Designing a minibinder for a DUF1415 domain-containing protein

A phenylalanine sits amid leucines and charged side chains on a helical face of the target, a DUF1415 domain-containing protein from Bradymonadaceae.

Target sequence: MPSTQSPEHIEERVRRWVEDAVIGLNLCPFARSPYTRDQVRISIVDCEDFEDVLRQTFDEVDVLLSASPEKIVTTLVVVRGVLGDFDDFVDAIHAVDELLEQTGAADYLQLAHFHPDYQFDGTTPEALENFTNRAPFPILHLLREDEMSEVIARHPNPGAIPEQNIARLNALGAEAIAEIWRRFQ

Starting binder: MEKPKILVLFYLGRDGNAHAVAVYKDKKGRKRYLPAVFPNMAGLTKEEISRIAEAYFQKAVEEALARE

Predicted structure:
Amino acid sequence: MPSTQSPEHIEERVRRWVEDAVIGLNLCPFARSPYTRDQVRISIVDCEDFEDVLRQTFDEVDVLLSASPEKIVTTLVVVRGVLGDFDDFVDAIHAVDELLEQTGAADYLQLAHFHPDYQFDGTTPEALENFTNRAPFPILHLLREDEMSEVIARHPNPGAIPEQNIARLNALGAEAIAEIWRRFQ
Amino acid sequence: MEKPKILVLFYLGRDGNAHAVAVYKDKKGRKRYLPAVFPNMAGLTKEEISRIAEAYFQKAVEEALARE
Repeated sequence: MPSTQSPEHIEERVRRWVEDAVIGLNLCPFARSPYTRDQVRISIVDCEDFEDVLRQTFDEVDVLLSASPEKIVTTLVVVRGVLGDFDDFVDAIHAVDELLEQTGAADYLQLAHFHPDYQFDGTTPEALENFTNRAPFPILHLLREDEMSEVIARHPNPGAIPEQNIARLNALGAEAIAEIWRRFQ
Repeated sequence: MEKPKILVLFYLGRDGNAHAVAVYKDKKGRKRYLPAVFPNMAGLTKEEISRIAEAYFQKAVEEALARE
């Protein structure tokens, strides 16, 4: 396991993942515009336990909902200290989703998620489609509902994106994907 | 009875209100949620809002547990 790095080094690794994987492999076709306009907030949160994940995530919910959409389109909450276990990460996703509903924030925000060991139901850990949601750290991704609805509405075929991602990853193959992932591991 | 441990989370809405929830465990150890909206909070610091919400939820959760 690598030693703890400074927040600047962690952010640099996350930015390489966004640039080389998310944008570079076109895994999210909506990412380039807000990223190049510096509208993606990357928040590195050091957490001691599960309660701390919830507290710091909701601090970021507050920051995002208080900011103009032109300044912060979306937020990547990068979790350090906990959630290395994927099952713990799934528990965190469910808890955050419930809290977004209970506070009414779900009317304005939705949650996407990335994890180093991400695994879709019904796949093996080695299935290449899992890389659509793999990142160098556990990430809770806060997205604006209105912004996502607009970009999806303008996309000529948004329903095909997952299948196209899977096809692209399979065409690259495990070795090429591993070379890309090493750039930000 | 010992004061229950609660987790209070909130955000400040554009309506000027704090939209909050308390998370606590009931007597059977199950996770429970108690939402509330605190009006006219836009002029307060996060620490001030947190103090108000924590005081309210401490009492509200104690009452909810007493009725179980």

All structures and outcomes here are computed, and none is measured in a laboratory.

The 68-residue binder lays its first strand along this face. Binder Leu7 and Leu9 cover the region around target Leu54 and Phe58, while binder Tyr11 lies between target Val61, Leu65, Thr103 and Ala105. Every mutation is in the binder, and each variant is compared with the parent sequence, the best design so far.

1. What does p.Leu12Arg + p.Ile49Val do, given that binder Leu12 hydrogen-bonds through its backbone to target Asp62 and binder Ile49 has no lasting target contact? Prediction: The pair is expected to enhance affinity, and this variant becomes the parent sequence. Arg12 keeps the backbone bond and adds a salt bridge to Asp62, although binder Lys46 loses its own bridge there and binder Val21 leaves target Gln102. Val49 stays off the interface, so the arginine's double hold on the acid is the likelier cause.

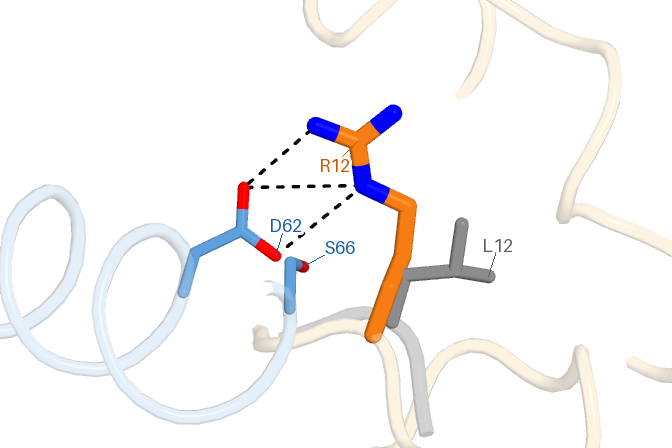
The p.Leu12Arg site with target Asp62 and Ser66, showing the old side chain in gray, the new in orange and target residues in blue. Each close-up shows one of several predicted models, with close polar atoms joined by dashes; the text goes by what most predictions agree on, which may be fewer bonds.

2. How does p.Tyr11Phe + p.Gly13Asp fare, when binder Tyr11 hydrogen-bonds to the backbone of target Thr103 and Ala105 and binder Gly13 has no regular partner? Prediction: It is predicted to be tolerated, and the parent sequence stays. Phe11 loses those bonds but keeps the ring's contacts and adds target Gly104 and Tyr108, while Asp13 grazes target Leu65 and Ser66. The hydroxyl appears dispensable.

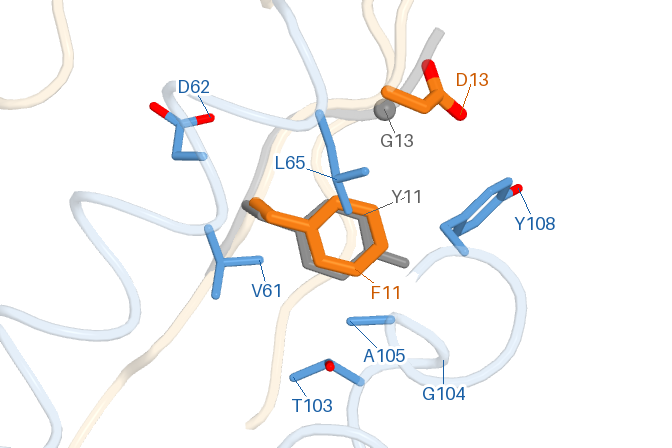
Binder p.Tyr11Phe + p.Gly13Asp with target Val61, Leu65, Thr103, Ala105 and Tyr108.

3. What follows from p.Tyr11Leu + p.Arg12Tyr, which replaces the ring beside target Leu65 and the charge paired with target Asp62? Prediction: This is expected to reduce affinity sharply. Binder Leu11 touches target Phe58 but misses Leu65 and Ala105, and binder Tyr12 retains only the backbone bond. A poorly filled pocket and the missing salt bridge may both contribute.

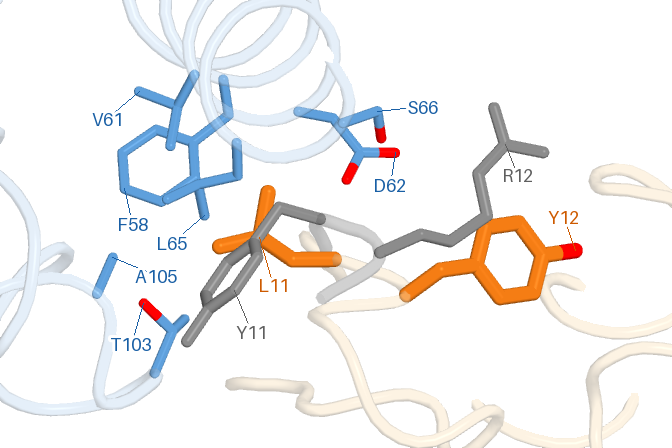
Binder p.Tyr11Leu + p.Arg12Tyr with target Phe58, Asp62, Leu65 and Ala105.

4. Binder Leu9 nestles among target Leu54, Arg55, Phe58 and Leu99, and binder His19 brushes target Thr103, so what comes of p.Leu9Phe + p.His19Ile? Prediction: The combination is predicted to be severely damaging. The binder docks differently, with Phe9 against target Glu51, Leu54 and Leu99, and Ile19 also on Leu99. Losing the Phe58 contact may matter, but neither mutation can be blamed alone.

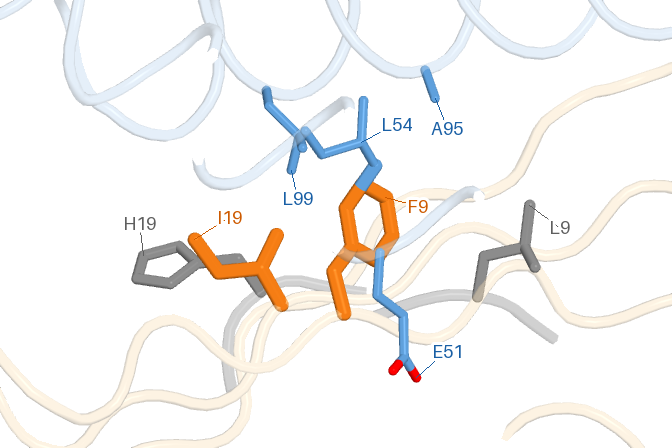
Binder p.Leu9Phe + p.His19Ile with target Glu51, Leu54, Ala95 and Leu99, the parent overlaid on the variant's pose.

5. What about p.Leu9Phe + p.Phe10Tyr + p.Arg12Tyr + p.Ala20His, which alters the leucine on target Phe58, the bridge to target Asp62, and the faint contacts of binder Phe10 with both and of binder Ala20 with target Thr103? Prediction: A large reduction in affinity is expected. The binder cannot be placed reliably, so no contacts explain the result, though tyrosine cannot supply arginine's charge.

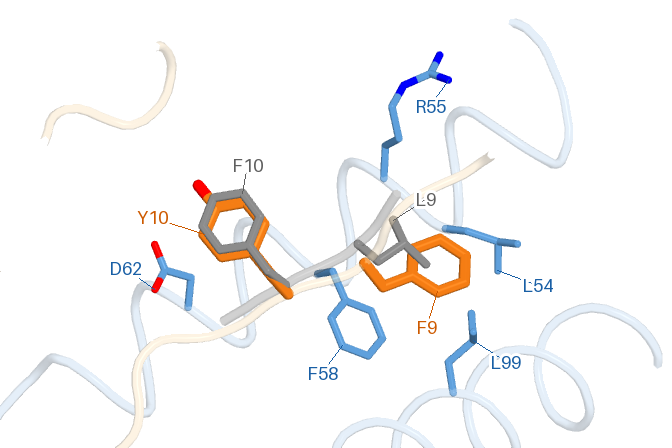
Binder p.Leu9Phe + p.Phe10Tyr overlaid on the parent's pose, with target Leu54, Phe58, Asp62 and Leu99.

6. How does p.Phe10Asp + p.Arg14Gln + p.His19Ser + p.Ala20Gly turn out, when the old residues only skim target Phe58, Asp62, Leu65 and Thr103? Prediction: The set is predicted to be highly damaging. No dependable complex emerges. Binder Asp10 might repel target Asp62, and glycine might loosen the binder's second strand.

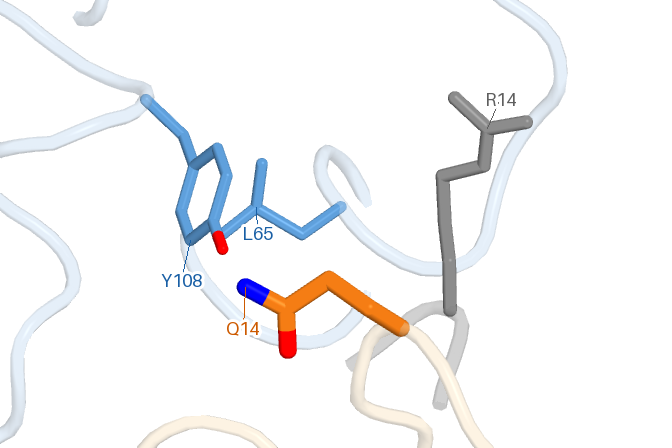
Binder p.Arg14Gln overlaid on the parent's pose, with target Leu65 and Tyr108.

7. What happens with p.Phe10Met + p.Arg12Met + p.His19Phe + p.Lys46Ala, which changes two marginal contacts and the salt bridges from binder Arg12 and Lys46 to target Asp62 and Asp59? Prediction: These mutations are expected to reduce affinity greatly. The binder's position is uncertain, but removing two positive charges opposite an acidic patch is a plausible cause.

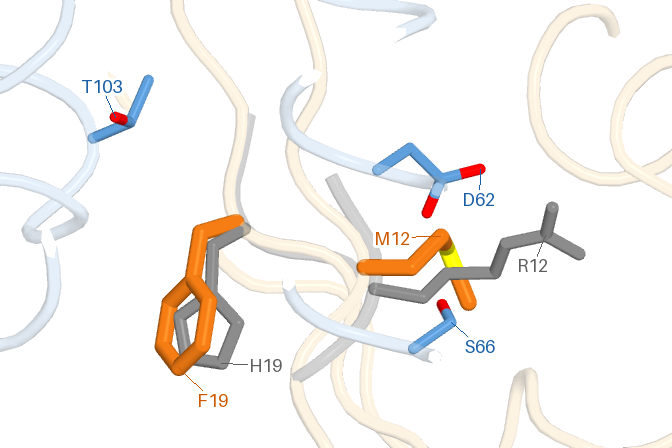
Binder p.His19Phe + p.Arg12Met overlaid on the parent's pose, with target Asp62, Ser66 and Thr103.

8. Where does p.Leu9Glu + p.Arg14Ser lead, with binder Leu9 resting on target Phe58 and binder Arg14 just reaching target Leu65? Prediction: It is predicted to be very damaging. The modelled complex is unreliable, though burying a carboxylate among hydrophobic side chains would probably be costly.

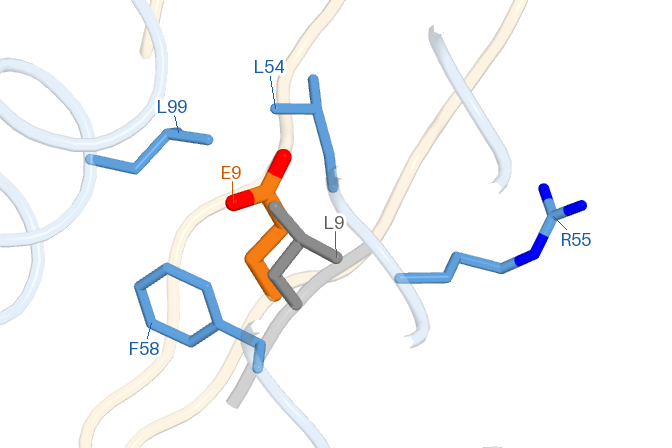
Binder p.Leu9Glu overlaid on the parent's pose, with target Leu54, Arg55, Phe58 and Leu99.

9. What is the effect of p.Tyr11Phe + p.Arg12Leu, which removes the hydroxyl bonded to the target backbone and the charge facing target Asp62? Prediction: Reduced affinity is expected. Binder Phe11 stays seated and Leu12 keeps only the backbone bond, while binder Lys46 regains its bridge to Asp62. Since variant 2 accommodates Phe11, losing the arginine is the likelier cost.

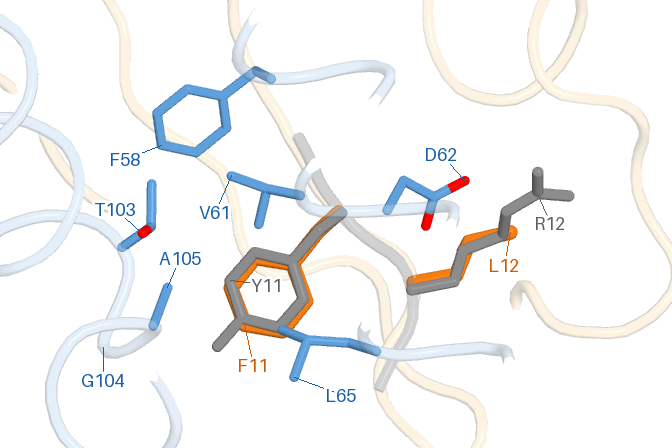
Binder p.Tyr11Phe + p.Arg12Leu with target Val61, Asp62, Leu65 and Thr103.

10. How does the binder respond to p.Leu7Phe + p.Leu9Arg + p.Tyr11Pro + p.Lys46Leu, whose old residues meet target Leu54, Phe58, Leu65 and Asp59, respectively? Prediction: Together they are predicted to be severely damaging. No trustworthy docking results. Proline may distort the strand, and binder Arg9 would bring charge into a hydrophobic patch beside target Arg55.

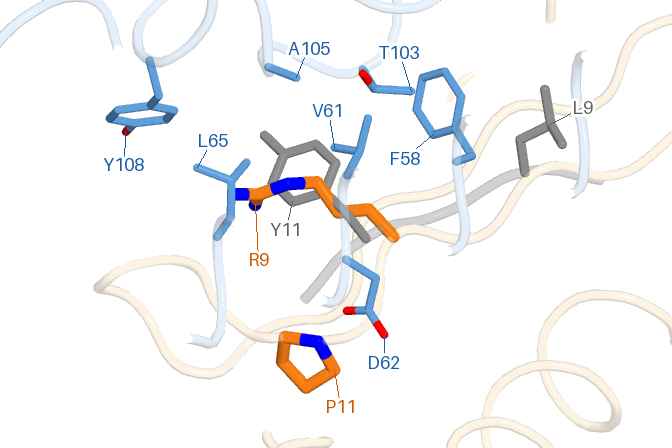
Binder p.Tyr11Pro + p.Leu9Arg overlaid on the parent's pose, with target Phe58, Val61, Leu65 and Thr103.

11. What of p.Phe10Trp + p.Lys46Glu, where binder Phe10 lightly meets target Phe58 and Asp62, and Lys46 reaches from the binder's helix to target Asp59? Prediction: The pair is expected to reduce affinity. Trp10 leans on Asp62, but Glu46 loses the salt bridge and lies near that same acid, suggesting charge repulsion.

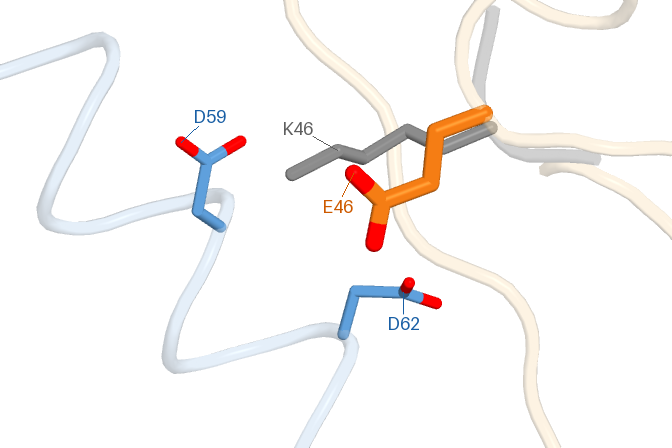
Binder p.Lys46Glu with target Asp59 and Asp62.

12. What results from p.Phe10Trp + p.Tyr11Phe + p.Gly13Asp + p.Ala64Val, which changes both rings near target Asp62 and two residues without lasting target contacts? Prediction: This variant is predicted to be advantageous and becomes the parent sequence. Binder Trp10 rests against Asp62, Phe11 gains target Gly104 and Tyr108, and Asp13 grazes target Leu65. Binder Val64 stays clear, and Leu7 loses target Leu54. Comparison with variant 2 points to Trp10 or Val64, and the tryptophan's broader ring offers the more direct explanation.

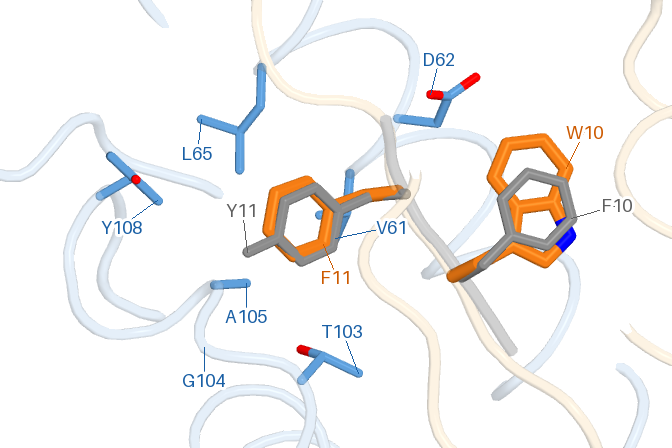
Binder p.Tyr11Phe + p.Phe10Trp with target Asp62, Leu65, Gly104 and Tyr108.

13. With binder Leu9 still on target Phe58 and the binder's loop residue Arg14 now against target Ser66 and Pro69, what does p.Leu9Phe + p.Arg14Phe bring? Prediction: Affinity is expected to be about unchanged, and neither mutation is kept. Phe9 retains the leucine's partners, while Phe14 touches target Ala67 and Ser68 and forms a backbone hydrogen bond with target Leu65. A ring evidently can fit at position 9, so variants 4 and 5 may reflect their other mutations or their different parent.

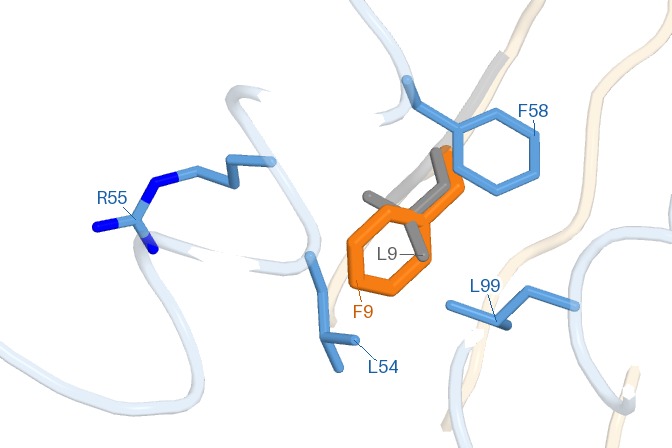
Binder p.Leu9Phe with target Leu54, Arg55, Phe58 and Leu99.

14. How does p.Leu9Glu + p.Trp10Arg + p.Arg12His + p.Val23Tyr fare, replacing the leucine on target Phe58, two residues on target Asp62 and a valine skimming target Leu99? Prediction: A steep reduction in affinity is expected. Without a credible pose the cause is uncertain, but a charge at position 9 is again suspect, as is the loss of Arg12.

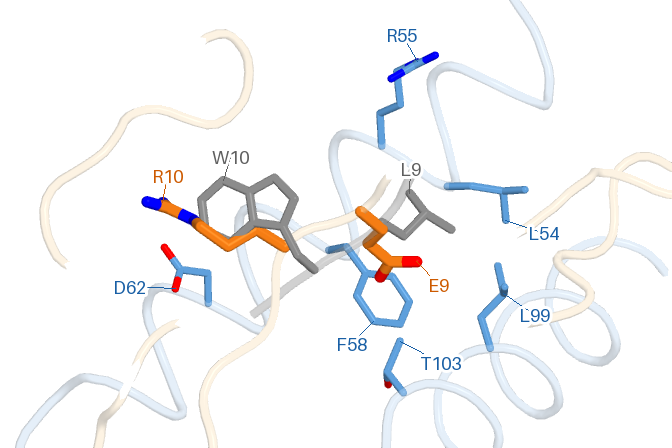
Binder p.Leu9Glu + p.Trp10Arg overlaid on the parent's pose, with target Leu54, Phe58, Asp62 and Leu99.

15. Binder Leu7 lies on target Glu51 and Arg55, and binder Phe11 spans the pocket from target Val61 to Tyr108, so what does p.Leu7Tyr + p.Phe11Ala do? Prediction: It is predicted to be strongly damaging. Tyr7 trades target Arg55 for Leu54, while Ala11 reaches only target Val61 and Asp62. The emptied pocket probably accounts for much of the loss.

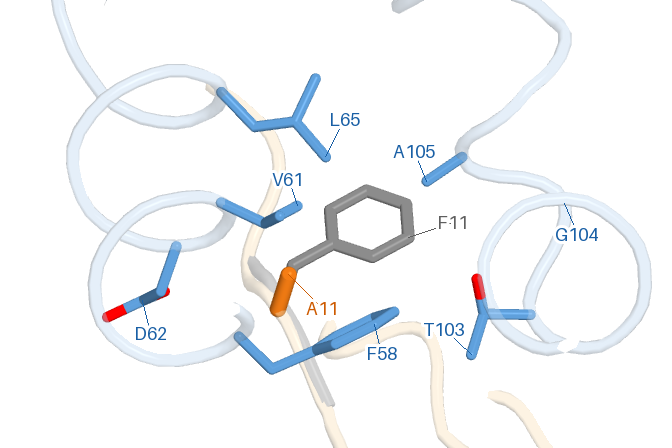
Binder p.Phe11Ala with target Val61, Asp62, Leu65, Thr103 and Ala105.

16. What follows p.His19Gly + p.Lys46Thr, which changes a glancing contact with target Thr103 and the bridge to target Asp59? Prediction: The pair is predicted to be tolerated, though it is not carried forward. Binder Gly19 still brushes Thr103, and binder Thr46 only grazes target Asp62. This salt bridge seems optional when a neutral residue takes the lysine's place.

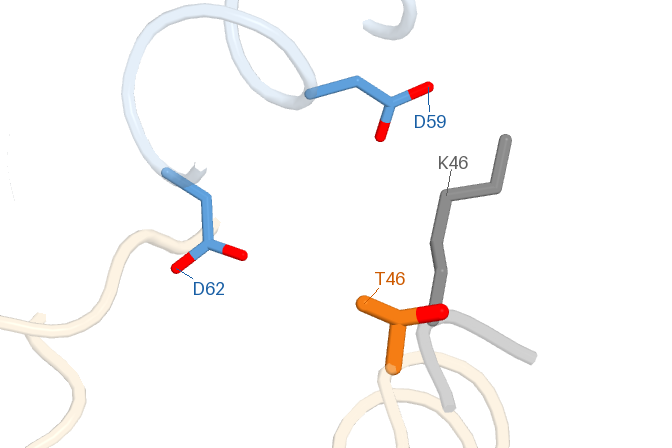
Binder p.Lys46Thr with target Asp59 and Asp62.

17. What comes of p.Leu9Thr + p.Asp13Ser, given binder Leu9's seat among target Leu54, Arg55, Phe58 and Leu99, and binder Asp13's slight touch on target Leu65? Prediction: This variant is expected to reduce affinity. Thr9 keeps only Phe58, and Ser13 has no stable partner. A smaller, more polar side chain probably covers the hydrophobic patch less well.

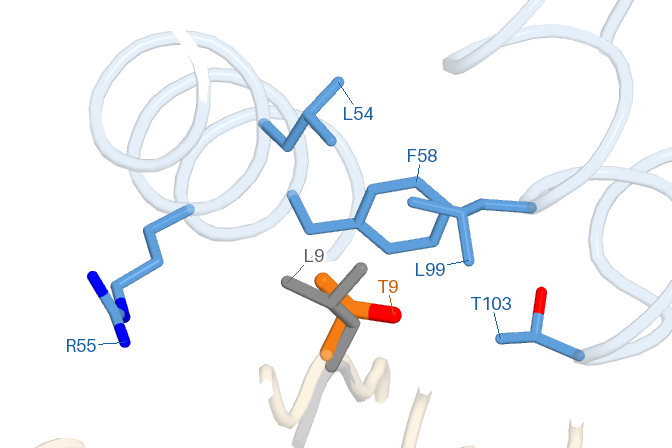
Binder p.Leu9Thr with target Leu54, Arg55, Phe58 and Leu99.

18. How does p.Ile6Val + p.Val8Ser + p.Leu9Val + p.Lys46Leu compare, changing two residues that skim target Arg55, the leucine on target Phe58 and the lysine paired with target Asp59? Prediction: The combination is predicted to be tolerated, and the parent sequence stands. Binder Val9 holds target Phe58 and Leu99, and binder Leu46 lies against target Asp59 and Asp62. Valine resembles threonine in size, which suggests that nonpolar character matters at position 9, although the accompanying mutations differ.

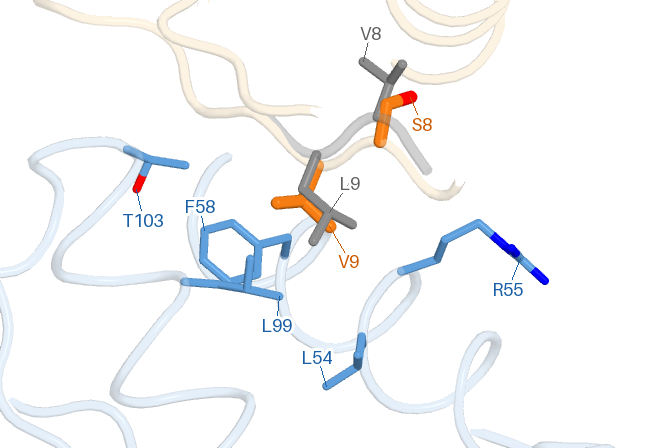
Binder p.Leu9Val + p.Val8Ser with target Leu54, Arg55, Phe58 and Leu99.

The best design overall is variant 12, which carries p.Phe10Trp + p.Tyr11Phe + p.Leu12Arg + p.Gly13Asp + p.Ile49Val + p.Ala64Val. It is predicted to be far better than the starting binder, and its interface is modelled with confidence.

Final binder: MEKPKILVLWFRDRDGNAHAVAVYKDKKGRKRYLPAVFPNMAGLTKEEVSRIAEAYFQKAVEEVLARE

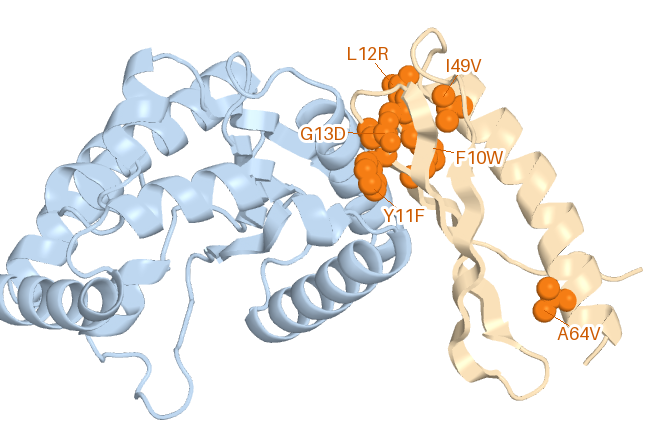
The whole final complex, with the target in pale blue, the binder in pale orange and side chains that differ from the start as orange spheres.

The predictions favor a binder whose first strand carries the interface. Position 9 needs a nonpolar side chain against target Phe58 and Leu99: leucine serves, as do valine and phenylalanine in some combinations. Position 11 calls for an aromatic ring between target Val61, Leu65, Thr103 and Ala105, with or without a hydroxyl. Target Asp62 is best met by arginine at binder position 12, probably helped by tryptophan at position 10. On the binder's helix, position 46 accepts lysine, threonine or leucine.

The predictions disfavor polar or charged residues at position 9, loss of the ring at 11, loss of the arginine at 12, and acids at 10 or 46 near the target's aspartates. Because every variant combines mutations, each of these preferences is an inference from the overall pattern.